The target was a UrcA family protein from Burkholderiales: MEAVSVQYMKIKSGLVWAGLWWALVPHANAVIGPYPTIRVKELPDPLRSVWVELKPEMTPMSHCAVAFDSHTDGEKMLIRCSIHIKMSAEGERRAMRYCEEKRAEKNIKAPCRLVQE

The starting binder was a nanobody, numbered sequentially along its chain: QVQLQESGGGLVQAGGSLRLSCAASGNTISNKRIGWYRQAPGKEREFVAGIRRERTSYADSVKGRFTISRDNAKNTVYLQMNSLKPEDTAVYYCAATDIFSGDFYWGQGTQVTVSS

Co-folded model of the target and the binder:
Amino acid sequence: MEAVSVQYMKIKSGLVWAGLWWALVPHANAVIGPYPTIRVKELPDPLRSVWVELKPEMTPMSHCAVAFDSHTDGEKMLIRCSIHIKMSAEGERRAMRYCEEKRAEKNIKAPCRLVQE
Amino acid sequence: QVQLQESGGGLVQAGGSLRLSCAASGNTISNKRIGWYRQAPGKEREFVAGIRRERTSYADSVKGRFTISRDNAKNTVYLQMNSLKPEDTAVYYCAATDIFSGDFYWGQGTQVTVSS
């Protein structure tokens, strides 16, 4: 496993799997774009109200992701935002990752989506 | 975790007033966003008013008639409802939003009925 490879020279003992390290990354933390989107007008009112209140603190690099199973079950609604990120792609990735982690905890069936105006 | 309990609902004539209370326990709400929402039978839950830090916001249908406020010492948020209309009839819920977790923590609701 630790015979020798280019990636081992910096790690001090080793590991063969250029892909093995990637295969061990927890799936809950791996969120790959492009991401599904939802328009602000399509949000349940509780989620839209939070987004509207946060909007003045957001920059073009800020992003919010939402998940909900219905417009009526408040217990199955979730919004996570990345507001203080300086790169748009990182902001999207963090918002989606946070949302999917929390969605799994809350057992919300519908996937997370990025909010678009 | 925070637990929320609404109170102050009831039956009132059009033009009258009510004050709703949202008392929180289990955690402080001074650093959370608190919102009032309402839901009439067969309708979706809709936003009424919100408070976060020193900022307040209101749905257009209630601006000028409703006022949201917070008493951090009592860990309580209030909704003063004036000039009530039959259209304001609904179950009113308060909700806390933890900006770090993104969850809503809902109360059980209090009924407000406005007769004409």

The target site included a helical stretch from D45 to E57, a strand from M77 to R80, helical K102 and K106, and nearby loops. The binder's CDR2 faced acidic residues, while its CDR3 reached a hydrophobic patch and the lysines. Every structure and outcome here was computed, not measured. Each variant changed the binder and was compared with the template, the best design up to that point.

With R to Y at position 33, R to Y at 52 and S to R at 57, predicted binding was reduced. Y33 in CDR1 lay against target S49, V50 and E53, but the tyrosines gave up salt bridges to target E53 and E57. New bridges from binder R57 and R55 to target E53 apparently did not compensate.

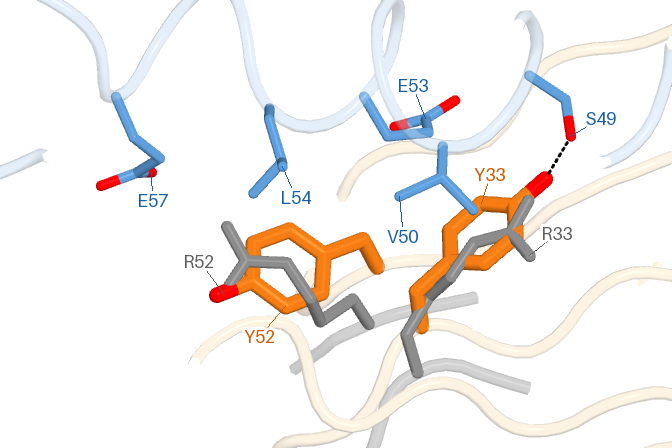
R to Y at 33 and 52 near target S49, V50, E53 and E57, with old side chains gray, new ones orange and target residues blue. Only one of the repeated predictions is pictured each time, with dashes for its possible hydrogen bonds; the text counts only contacts that most of the models share.

A CDR3 variant, F to M at position 100, D to E at 103 and F to V at 104, came out behind in the prediction. E103 bridged to target K102 but not K106. Where F104 had covered target P46, L47 and V50, the smaller valine reached only V50, perhaps leaving that patch underfilled.

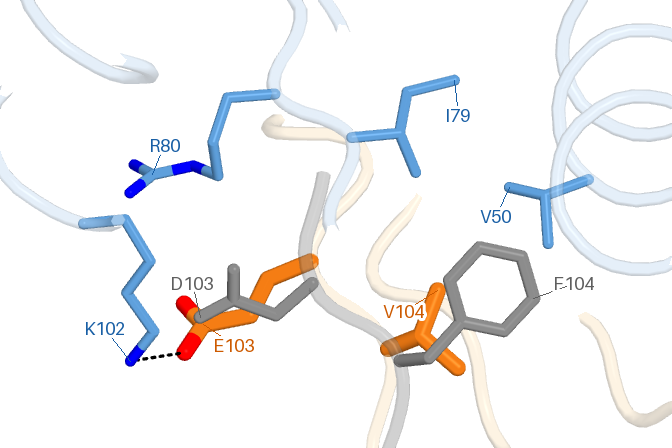
D to E at 103 and F to V at 104 near target V50, R80 and K102, the old binder overlaid on the new pose.

Combining S to N at position 57, S to D at 101 and D to E at 103 was predicted to stabilize the complex. N57 only grazed target E53, but D101 gained a backbone hydrogen bond to target R80, and the longer E103 bridged to target K102 and K106. Acidic residues plausibly suited this basic corner, though none was isolated. This became the template.

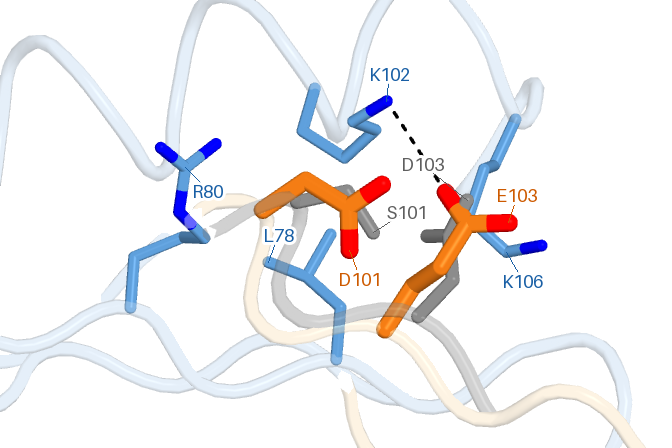
D to E at 103 and S to D at 101 beside target R80, K102 and K106.

R to F at position 33, on its own, raised predicted affinity. In this template the arginine had merely rested against target E53, whereas the ring spread across S49, V50 and E53, probably covering the helix better. Binder R52 and R55 also gained salt bridges to E53. F33 was carried forward.

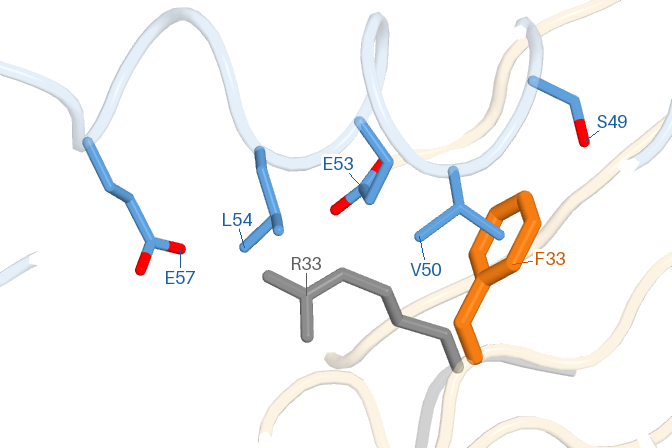
R to F at 33 against target S49, V50 and E53.

T to I at position 97 left predicted binding essentially unchanged. Either CDR3 side chain touched target V50, while binder D101 lost its links to target R80 and K102. The template kept threonine.

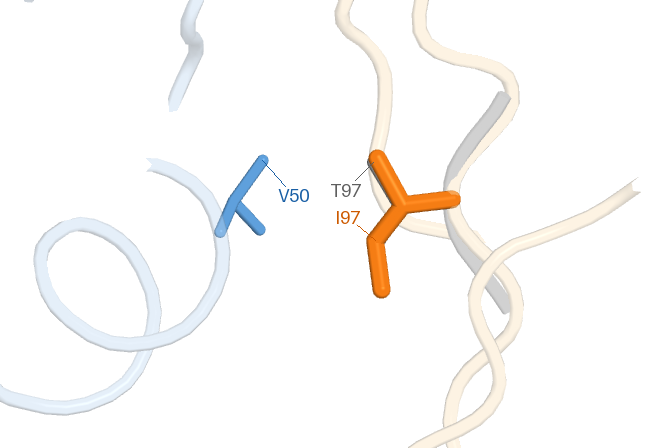
T to I at 97 next to target V50.

F to Q at position 33, R to K at 52 and F to V at 104 were together predicted to be severely damaging. No reliable binding arrangement emerged, so new contacts could not be read. Removing both rings from the target's V50 patch was a plausible cause, but the lysine could also have contributed.

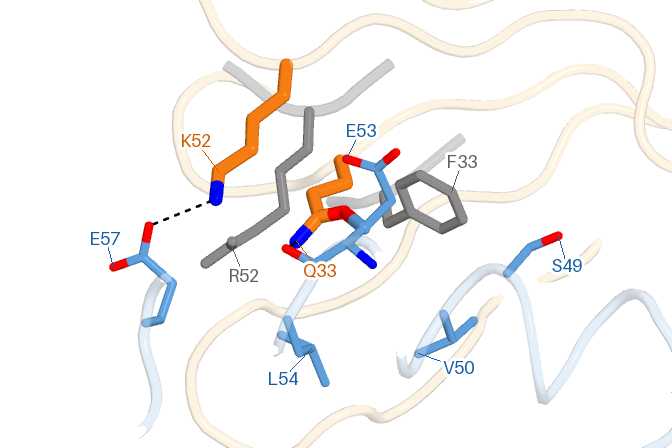
F to Q at 33 and R to K at 52, with target S49, V50, E53 and E57.

For R to Y at position 55, D to E at 101 and G to L at 102, predicted affinity was much lower. Y55 lost the salt bridge to target E53, and E101 hardly reached target R80. Leucine met target L54, R80 and C81, but glycine's backbone hydrogen bond to target I79 disappeared. Added hydrophobic contact seemingly could not replace these polar links.

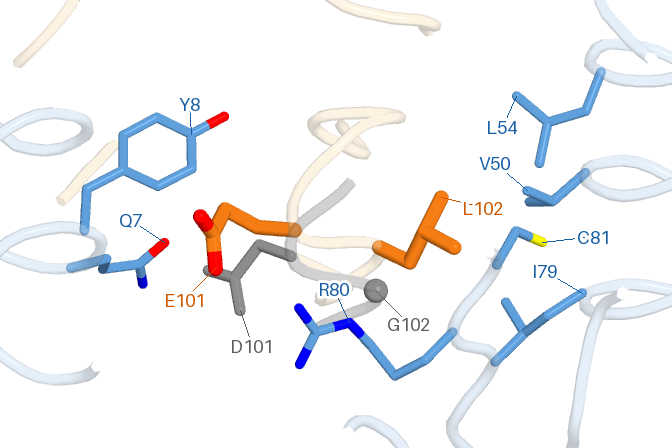
G to L at 102 and D to E at 101 near target L54, I79, R80 and C81.

The single substitution R to N at position 55 was predicted to destabilize the complex. Short, neutral asparagine made no lasting contact where arginine had paired with target E53, and binder D101 also lost its bridge to target K102. This suggested that CDR2 benefited from a long, positive side chain here.

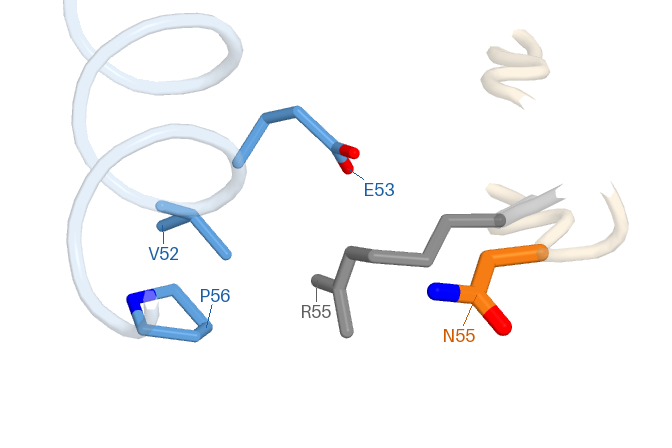
R to N at 55 near target V52, E53 and P56.

R to K at position 52, G to D at 102 and E to L at 103 came out far behind in the prediction. The complex could not be modelled with confidence. The original residues had bonded to the target's E53 and E57, I79 backbone, and K102 and K106, respectively, so several anchors may have been disturbed at once.

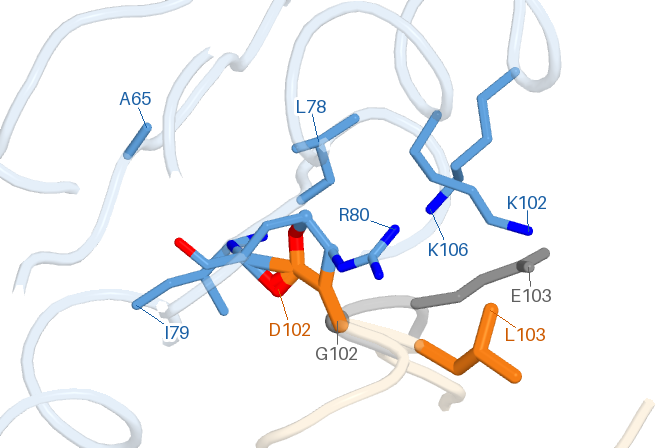
G to D at 102 and E to L at 103, with target I79, R80, K102 and K106.

Predicted binding was reduced by R to A at position 52, F to D at 100 and D to G at 101. Alanine still touched target E53 but could not form salt bridges with it or E57. The CDR3 replacements only skimmed the target strand, losing backbone hydrogen bonds to R80 and the bridge to K102. Either region could have been responsible.

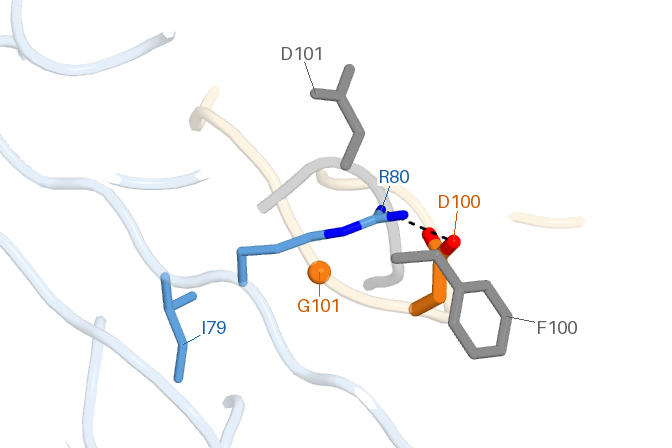
D to G at 101 and F to D at 100 near target I79 and R80, the old binder overlaid on the new pose.

R to S at position 55, F to M at 100 and F to I at 104 lowered predicted affinity. Serine lost the bridge to target E53, as asparagine had. M100 traded a backbone bond to target R80 for contact with H84, and I104 touched target V50 and I79 but left P46 and L47.

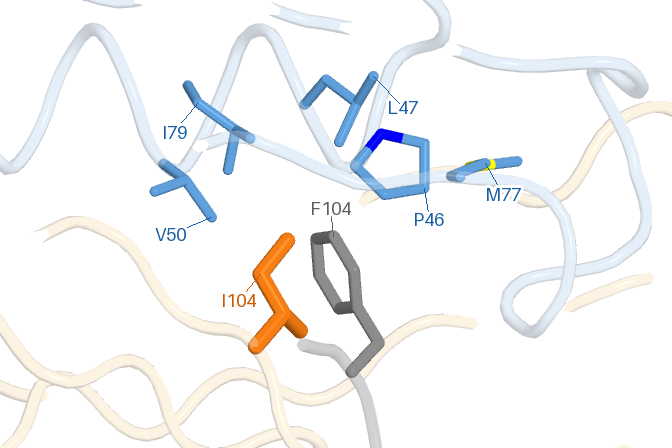
F to I at 104 among target P46, L47, V50 and I79.

F to W at position 100, G to P at 102 and F to I at 104 were predicted to be tolerated, with little net change. W100 met target H84, and I104 again touched target V50 and I79. Proline, lacking an amide hydrogen, lost the bond to target I79 but made a backbone bond to R80 and nestled against L54 and C81, possibly compensating. The template stayed unchanged.

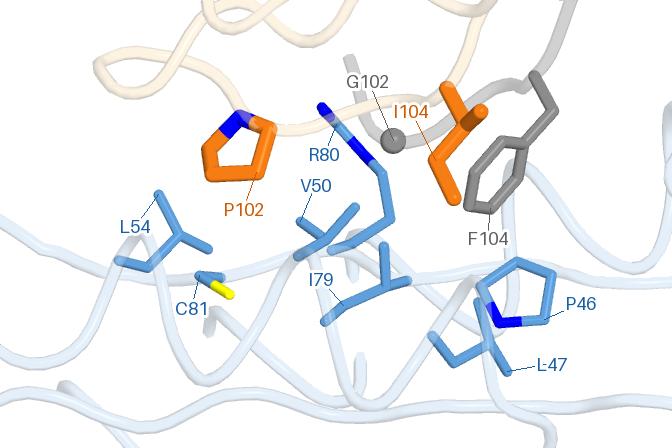
F to I at 104 and G to P at 102 near target V50, L54, I79, R80 and C81.

R to N at position 53, T to R at 97 and F to I at 104 were predicted to destabilize the complex strongly. N53 lost the salt bridge to target E57, although R97 gained one to target E53. I104 retained only target V50, and binder F33 lost target S49 and V50. A bulky charge at 97 may have disrupted this hydrophobic cluster.

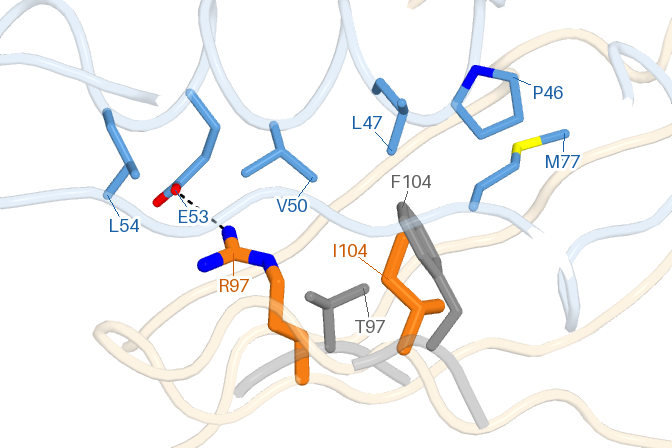
F to I at 104 and T to R at 97 near target L47, V50, E53 and L54.

With F to V at position 100, D to S at 101 and G to D at 102, predicted binding fell sharply. The new residues merely brushed target R80, and the backbone bonds to target I79 and R80 vanished, along with the bridge to K102. CDR3 appeared to have lost its hold on the strand.

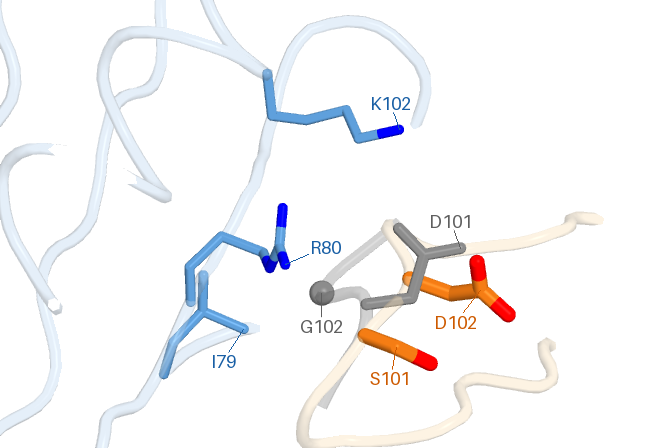
D to S at 101 and G to D at 102 beside target I79, R80 and K102.

T to S at position 28, I to L at 99 and F to M at 100 came out ahead in the prediction. Position 28 stayed clear of the target, L99 still touched target L54, and M100 kept the backbone bond to target R80. At target K102, binder E103 gained packing while D101 lost its bridge. These contacts did not clearly explain the gain. All three substitutions entered the template.

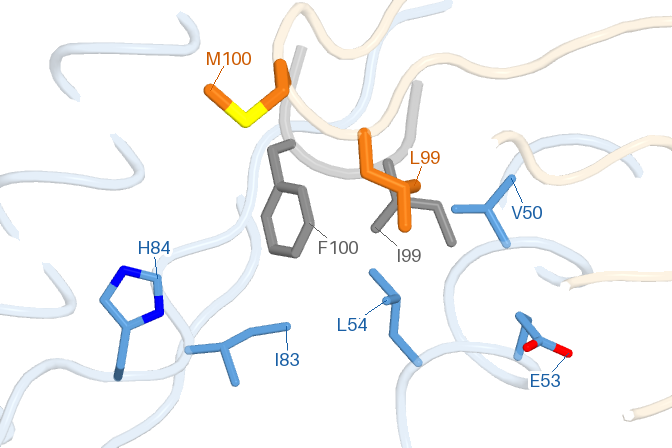
I to L at 99 and F to M at 100 near target V50, L54 and H84.

T to I at position 56, T to I at 97 and E to M at 103 were predicted to be advantageous. Position 56 made no lasting contact, and I97 still touched target V50. Glutamate had bridged to target K102 and K106 but sat near the like charge of target E105. Methionine instead lay against target L78, I108 and both lysines. Better packing and less repulsion may have helped, though M103 was not isolated. This became the template.

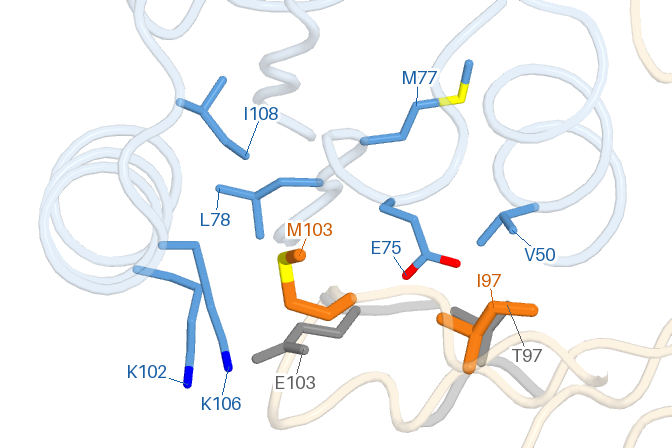
E to M at 103 and T to I at 97 with target V50, L78, K102, K106 and I108.

E to T at position 54 made no appreciable difference to predicted affinity. Neither side chain at this CDR2 position engaged the target steadily, and the template was retained.

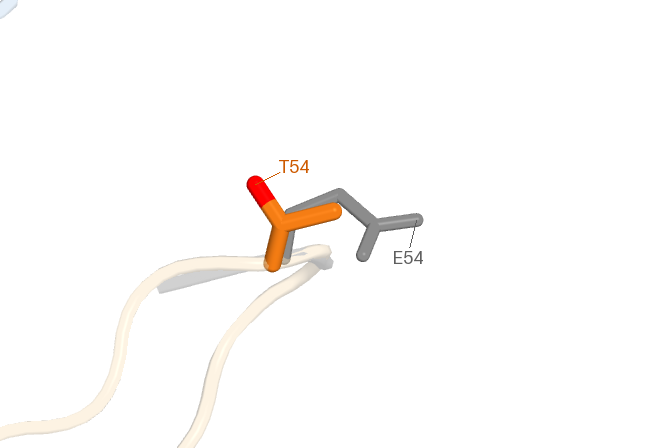
E to T at 54, with no target residue close enough to draw.

The best design carried S28, F33, I56, N57, I97, L99, M100, D101 and M103, and came out far ahead of the start in the prediction: QVQLQESGGGLVQAGGSLRLSCAASGNSISNKFIGWYRQAPGKEREFVAGIRRERINYADSVKGRFTISRDNAKNTVYLQMNSLKPEDTAVYYCAAIDLMDGMFYWGQGTQVTVSS

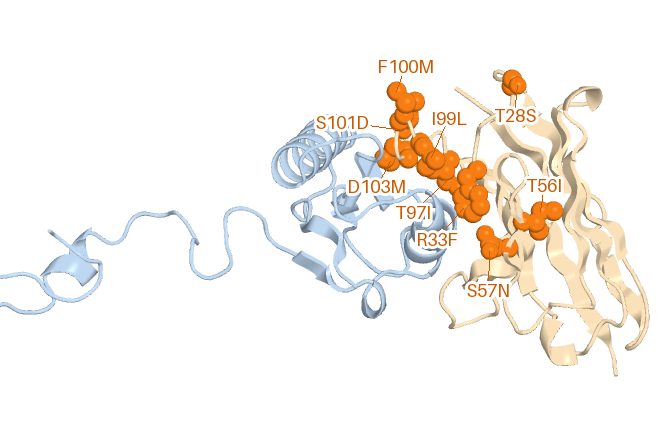
The whole final complex, target pale blue and binder pale orange, with changed side chains as orange spheres.

Overall, the predictions favored hydrophobic cover around target V50, supplied by binder F33 and F104, with I97 alongside and L99 on target L54. Framework Y37, F47 and W106, never varied, covered the neighboring target D45, P46 and S49. Target E53 and E57 favored arginines at binder 52, 53 and 55, although only 55 was tested alone.

Along the target strand, the predictions favored backbone hydrogen bonds from binder 100 and 102, with glycine at 102, or proline in one combination. Near the target's lysines, they favored aspartate at binder 101 and a long side chain at 103, where methionine also reached target L78 and I108. The changes to avoid, judged mostly from combined substitutions, were removing the CDR2 arginines, placing leucine or aspartate at 102, introducing arginine at 97 and shrinking 104 to valine.